# Designing a nanobody against a Faecalicoccus DUF1307 protein

The target is a DUF1307 domain-containing protein from Faecalicoccus.

Target sequence, possibly a single domain: MNGGVMEVSSDFEYNKDKDIILSQKQHTLITVSDQNTYDQMVQTFQASQQANDYKDIKGVSYSFENNDENLSIDETIDINFNTISSDDYHVMVNGQTDVKGTSSPIISATKTKENLESMGFVCEMQ

Starting nanobody, numbered sequentially rather than by an antibody scheme: QVQLVESGGGLVQAGGSLRLSCAASGFTISTYRTYWYRQAPGKEREWVAAINSSGSTTRYADSVKGRFTISRDNAKNTVYLQMNSLKPEDTAVYYCNVFRRVGLIPIDIYWGQGTQVTVSA

Co-folded model of the target and the binder:
Amino acid sequence: MNGGVMEVSSDFEYNKDKDIILSQKQHTLITVSDQNTYDQMVQTFQASQQANDYKDIKGVSYSFENNDENLSIDETIDINFNTISSDDYHVMVNGQTDVKGTSSPIISATKTKENLESMGFVCEMQ
Amino acid sequence: QVQLVESGGGLVQAGGSLRLSCAASGFTISTYRTYWYRQAPGKEREWVAAINSSGSTTRYADSVKGRFTISRDNAKNTVYLQMNSLKPEDTAVYYCNVFRRVGLIPIDIYWGQGTQVTVSA
């Protein structure tokens, strides 16, 4: 984020035998040092919520909380991969509709871990 | 440098129409969700309309549904707000805002400077 610090963590549930992700809970904490930047950030997250970017998506739970003292936003996104459609998932993460239909996405737990580690995340599997 | 610039505001009589433009420079708007907001004097800023990056999904606040249309022309790096059947209560400064995620991670937020719309009775 512009002029801020972002901390991201995700907890995944997965089927170890099938190597399939079942759910993801992501927390994103964004802290900025400038009041004007903070005000703009809060208004954008409020607009995303008011526009129902996540409310009409089955399998998605979304919330955020802002802290005026710390100039921070704590965003939570929960995804149930058995419920969400591939189209909805791609709209949510890319802002575009996938033409592949409405079946749920199948996402490798092992490949997800490898990708996240390549981005600099520290990952642990049970 | 990176800029969002709104234009197309002005003075119009009730029942009239205006088209606002939100032009991006220094970055490509096609990967961003775009929102229009408005803020009347002494009031909180309120969301008006939203469009996803491809233009396939649009949403509107109840107060403008059926009168306003958001659209995008990614080749011109611009998002539009067509405002029809304008009412005095539509008087406000209108702002555009863009938001991009990579996966679920929020990356970029940009705001324009605003354009004044005044609707006279």

Every structure and outcome here is a computed prediction, not a laboratory measurement.

## 1. What do G103L and L104M do in CDR3?

The variant ranks higher and becomes the running best. Binder G103 only grazed target V93, whereas L103 meets N115 and L116 and hydrogen-bonds through its backbone to Q24. Binder M104 keeps a backbone bond to target Q26, trading I79 and V93 for Y54. Added hydrophobic contact may help, though neither substitution is tested alone.

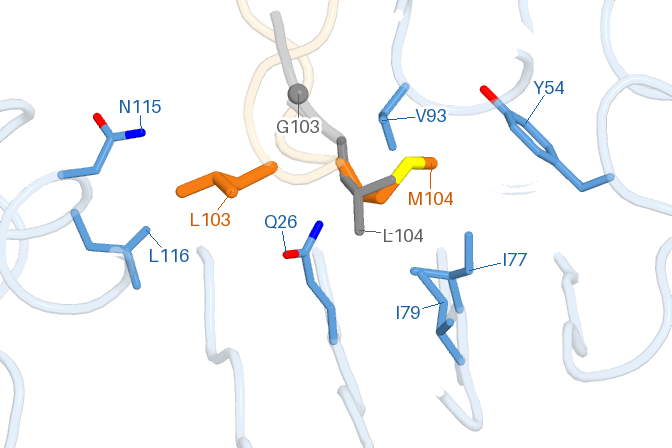
G103L and L104M, with old side chains gray, new ones orange and target residues, including Q26 and L116, blue. These views use one predicted model apiece and draw its polar contacts as dashes; the text follows the consensus of the predictions, so the two can differ.

## 2. How does I105E fare in CDR3?

Predicted affinity rises, and E105 is carried forward. The glutamate gives up isoleucine's packing against target M6, V8 and F121, only skimming M6 and V93. The pose shifts, with binder R59 gaining a salt bridge to target D56 and binder F99 reaching target S48, while some other contacts break. The benefit may come from this rearrangement.

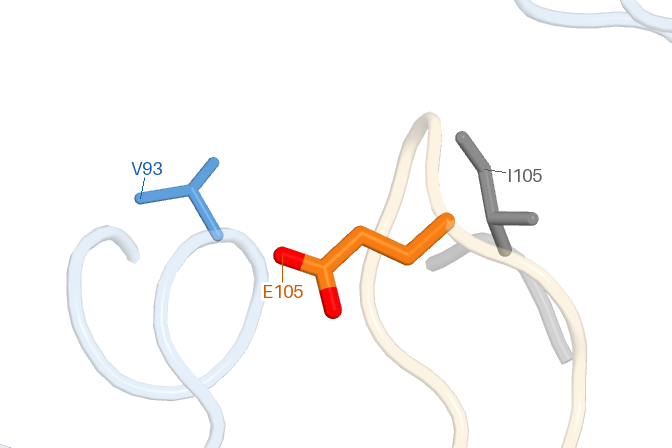
I105E near target V93, with the old binder laid onto the new pose.

## 3. What follows from M104H?

The rank is about the same, so M104 stays. In the shifted pose, methionine lies against target V8, L116 and F121. Histidine loses V8 but hydrogen-bonds to Q24 and Q26, apparently an even trade.

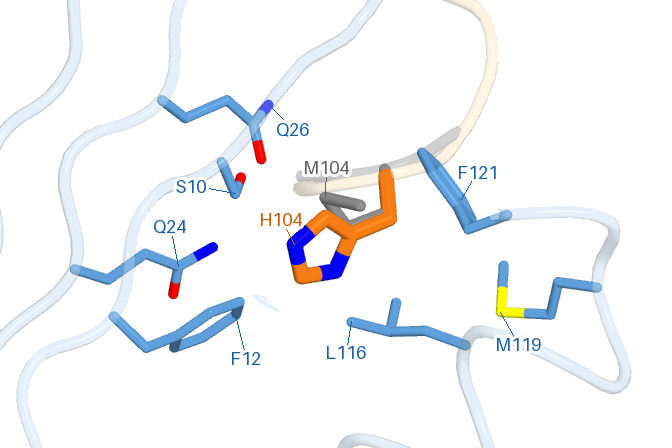
M104H among target Q24, Q26, L116 and F121.

## 4. What about two aromatics, T57W and I109Y?

Predicted affinity holds level, and neither is kept. In CDR2, W57 reaches target D53, where threonine had no lasting contact. In CDR3, Y109 adds target Q40 to isoleucine's M1, M41 and T44. Extra contact need not improve a design.

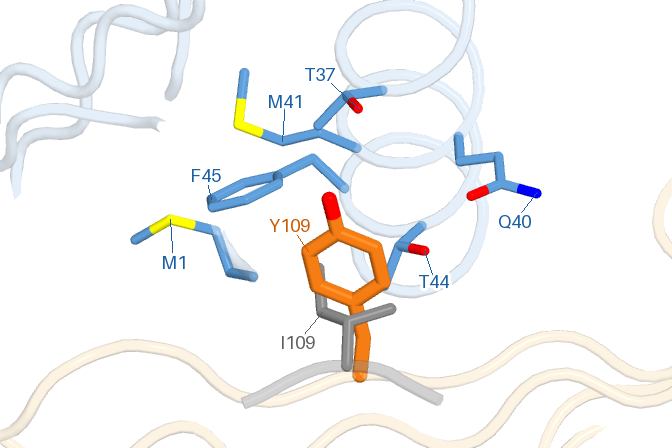
I109Y beside target M1, Q40, M41 and T44.

## 5. What does R33S do in CDR1?

It brings a large predicted loss, so R33 stays. Arginine rests against target D53 and forms a salt bridge with it, while serine merely brushes A51 and N52. Both reach and positive charge probably matter.

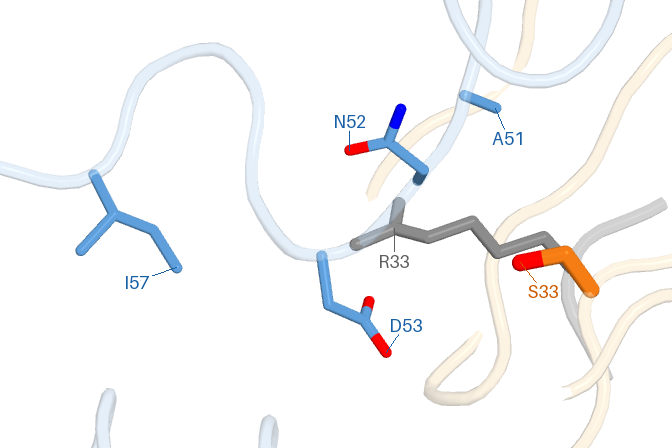
R33S near target A51, N52 and D53.

## 6. How do S30R and R33V fare in CDR1?

The pair ranks lower and is dropped. Valine hardly reaches target D53 and cannot form the salt bridge. Binder S30 grazed target Q96, but R30 finds no steady partner, so its charge seems no replacement for that of R33.

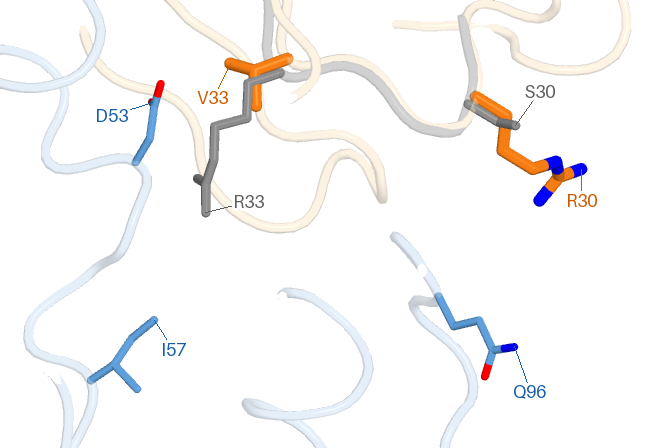
S30R and R33V with target D53, I57 and Q96.

## 7. What happens with S53Y and R101N?

A predicted gain makes this the running best. In CDR2, serine only skimmed target G95, whereas tyrosine lies against V91 and Q96. In CDR3, asparagine replaces arginine's salt bridge to target E75 with a hydrogen bond and loses the bond to T28. Nearby, binder R100, V102 and L103 gain contacts with target N94, M92 and I79, respectively. The loop may settle better, but either substitution could be responsible.

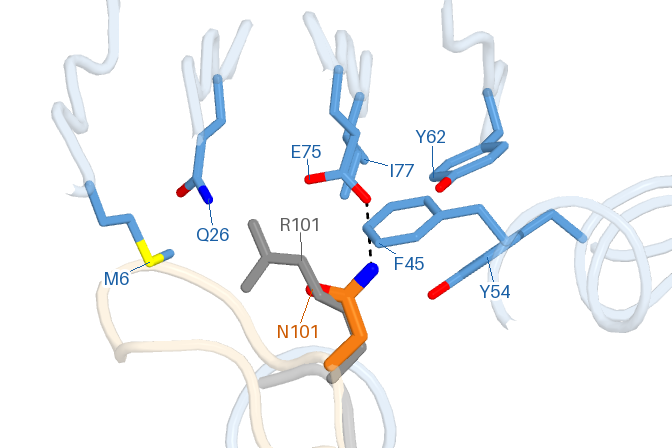
R101N near target Y54, Y62 and E75.

## 8. Does Y53T change the picture?

The rank hardly moves, and Y53 stays. Threonine exchanges the ring's contacts with target V91 and Q96 for contact with G95 and a hydrogen bond to its backbone. An aromatic side chain appears optional here.

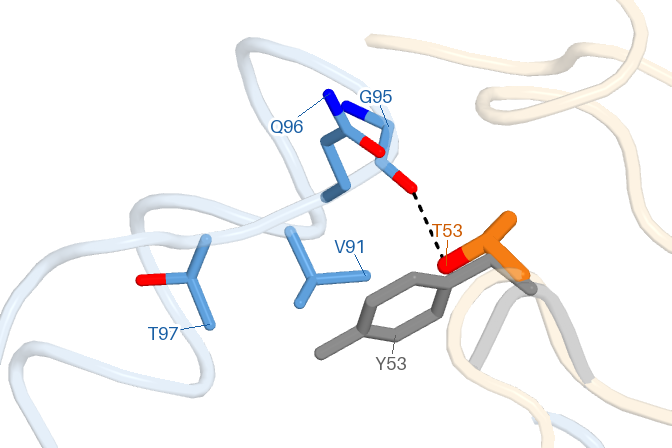
Y53T beside target V91, G95 and Q96.

## 9. What comes of R33L with M104T?

Predicted affinity falls, and both are discarded. Leucine still touches target D53, but without a salt bridge. Threonine bonds to the backbone of target V93, giving up methionine's contacts with V8, S10, L116 and F121 and the backbone bond to Q26. Either loss could matter.

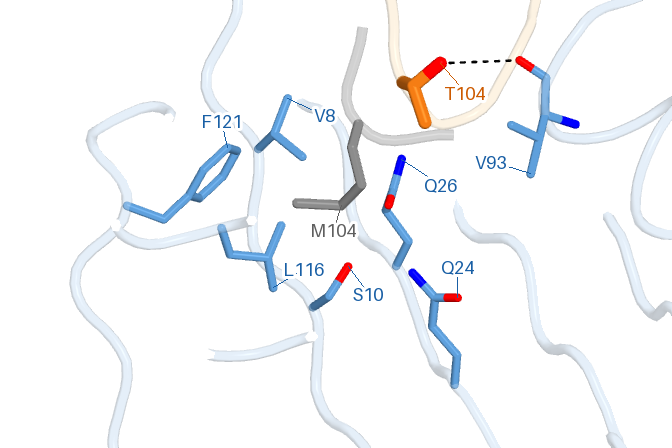
M104T among target V8, V93, L116 and F121.

## 10. How do Y35H and E105L compare with the running best?

The variant ranks far lower and is set aside. In CDR1, Y35 lay against target A47 and S48 and hydrogen-bonded to D53, while binder E105 made little contact. The variant cannot be placed reliably, so its contacts are unknown.

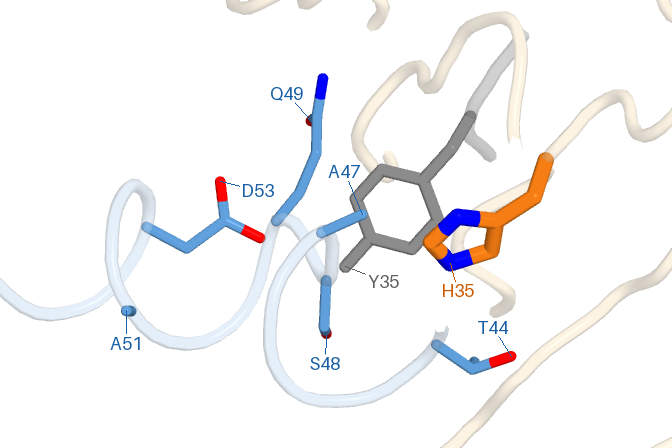
Y35H near target A47, S48 and D53.

## 11. What about Y35E with L103V?

The predicted loss is large, and neither is kept. No dependable pose emerges. Binder L103 had come to nestle among target Q26, I77, I79, M92 and V93. Valine may underfill that space, and glutamate may repel target D53, but the effects cannot be separated.

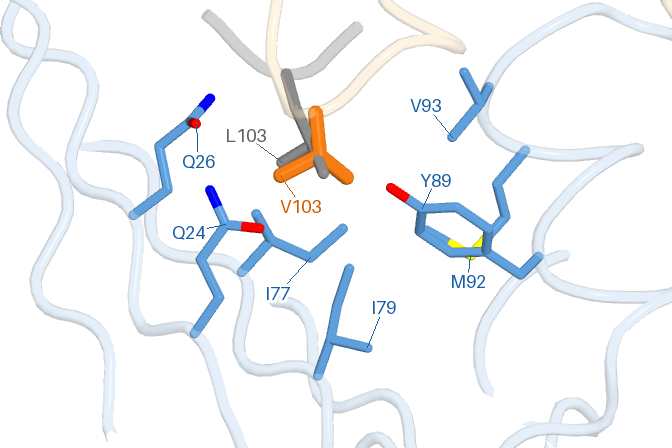
L103V among target I77, I79, M92 and V93.

## 12. What does Y35K do alone?

Predicted affinity falls sharply, so Y35 stays. Lysine could in principle pair with target D53, yet the pose becomes uncertain. This single substitution suggests that the site favors tyrosine's combination of a broad ring against the target helix and a hydrogen-bonding hydroxyl.

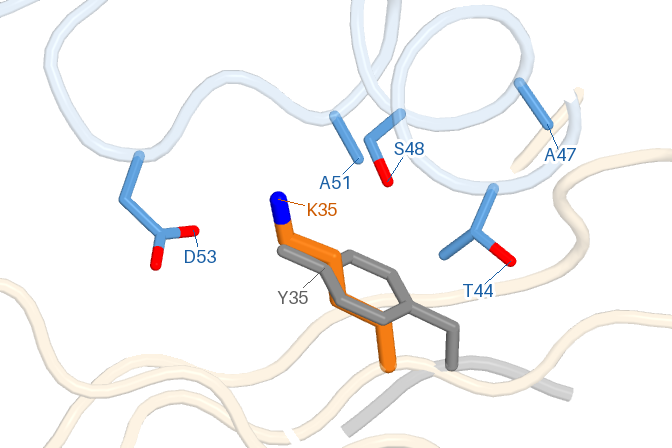
Y35K beside target A47, S48 and D53.

## 13. How does F99L fare in CDR3?

It ranks about level, and F99 is retained. Phenylalanine touches target T44, F45 and S48, while leucine keeps only T44. A smaller hydrophobic side chain seems sufficient.

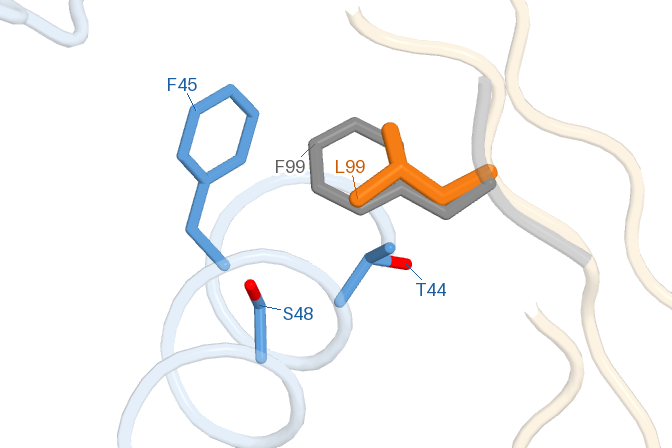
F99L with target T44, F45 and S48.

## 14. What follows from T31S and F99Y?

The pair ranks far lower and is dropped. In CDR1, serine loosens threonine's contact with target G95 and Q96. Binder Y99 keeps phenylalanine's contacts and adds a hydrogen bond to target E75, while binder V102 and I107 lose target M92 and M1, respectively. Burying a hydroxyl may be costly, but these contacts do not readily explain so large a fall.

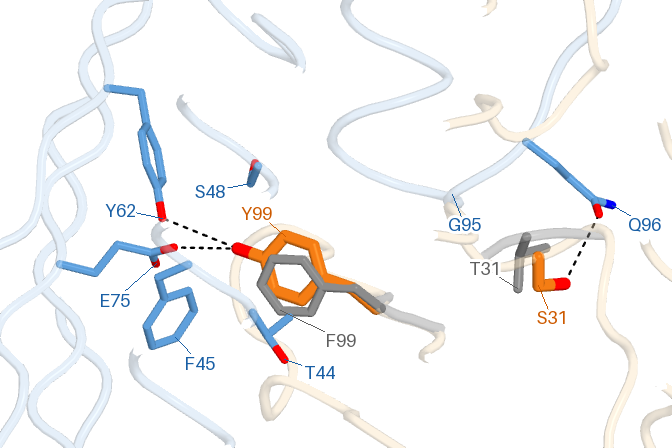
T31S and F99Y with target F45, E75, G95 and Q96.

## 15. What do P106V and I109V do in CDR3?

They bring a large predicted loss, leaving the running best unchanged. Proline only grazed target M6, and isoleucine sat against M41 and T44. With no trustworthy new pose, altered loop shape and reduced packing are only possible explanations.

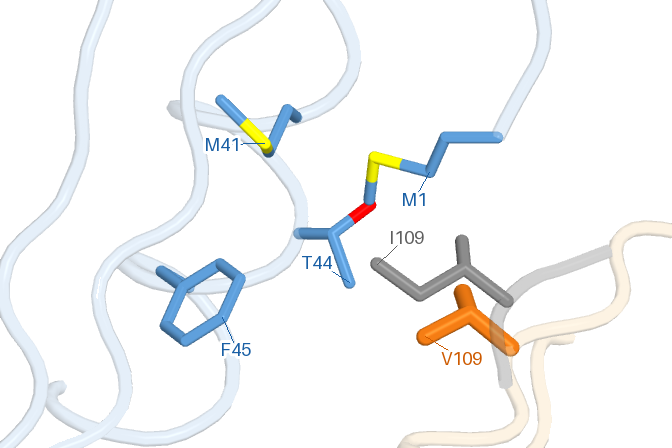
I109V near target M41, T44 and F45.

## 16. How does Y53I fare with I109E?

Predicted affinity falls steeply, and neither is adopted. Tyrosine met target V91 and Q96, but the variant's placement is unresolved. Since binder position 53 tolerates threonine, suspicion falls on putting a charge where I109 met target M41 and T44.

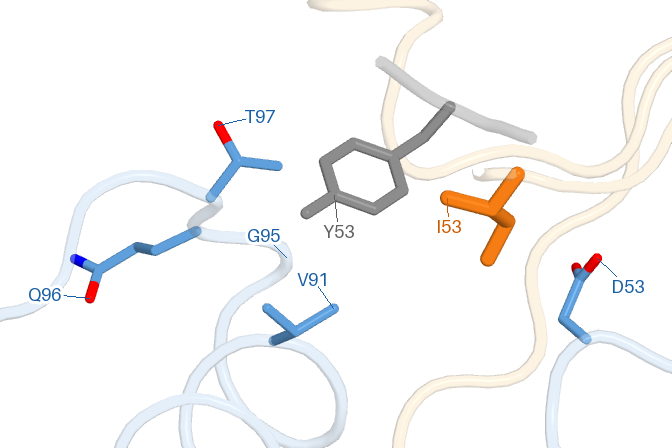
Y53I beside target V91, G95 and Q96.

## 17. What about Y53S with I109D?

This variant ranks far lower and is discarded. Again, the pose is unreliable. Earlier running bests carried S53, so the likelier cause is an acidic side chain at binder position 109, facing the target's nonpolar M41.

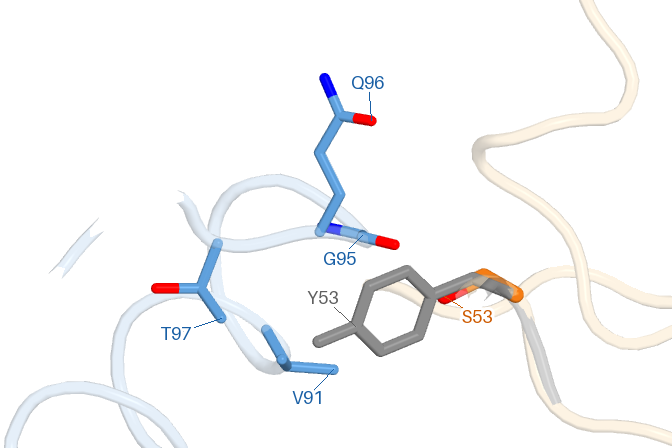
Y53S near target V91 and Q96, with the variant laid onto the earlier design's pose.

## 18. What happens with R33K and Y35T?

The result is a large predicted loss, and both are rejected. Both original residues engaged target D53, and the variant has no reliable pose. Lysine preserves the charge, so losing tyrosine may be the main cost, consistent with the other substitutions at binder position 35.

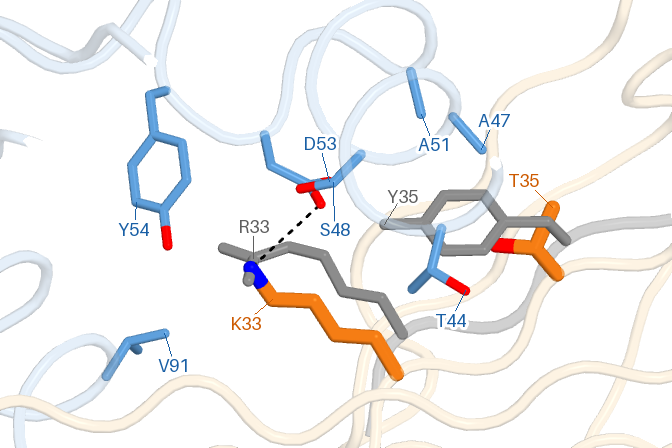
R33K and Y35T with target A47, S48 and D53.

## What does this target want from a binder?

The overall best is variant 7, which carries S53Y, R101N, G103L, L104M and I105E. It ranks far higher than the start and has a confidently predicted interface.

Final sequence: QVQLVESGGGLVQAGGSLRLSCAASGFTISTYRTYWYRQAPGKEREWVAAINYSGSTTRYADSVKGRFTISRDNAKNTVYLQMNSLKPEDTAVYYCNVFRNVLMEPIDIYWGQGTQVTVSA

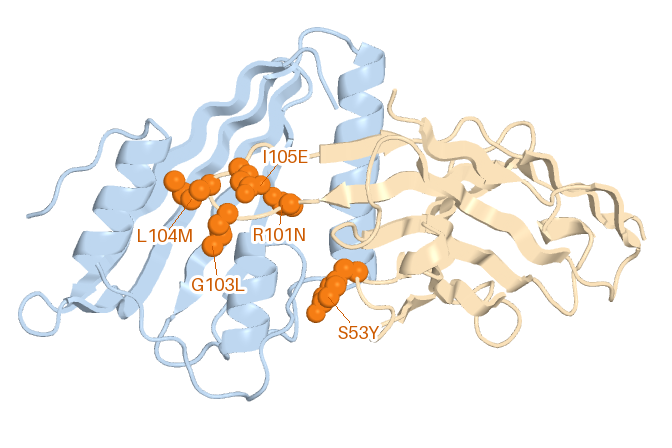
The final complex, with the target pale blue, the binder pale orange and side chains that differ from the start as orange spheres.

The predictions favor a largely hydrophobic CDR3, with L103 against target I77, I79, M92 and V93, and M104 against target V8, L116 and F121, both also held by backbone hydrogen bonds. Binder F99 and I109 cover the target helix around T44, supported by framework residues Y37, W47 and W111. In CDR1, the favored pair is R33 for a salt bridge to target D53 and Y35 for ring packing and a hydrogen bond to the same aspartate.

Glutamate is favored over isoleucine at binder position 105 despite making little contact. There is room for threonine at 53, leucine at 99, histidine at 104 and, alongside W57, tyrosine at 109.

The predictions argue against removing the charge at binder position 33 or replacing Y35. Acidic residues at 109 also look unfavorable, as do T31S with F99Y and P106V with I109V, though that evidence comes only from paired substitutions.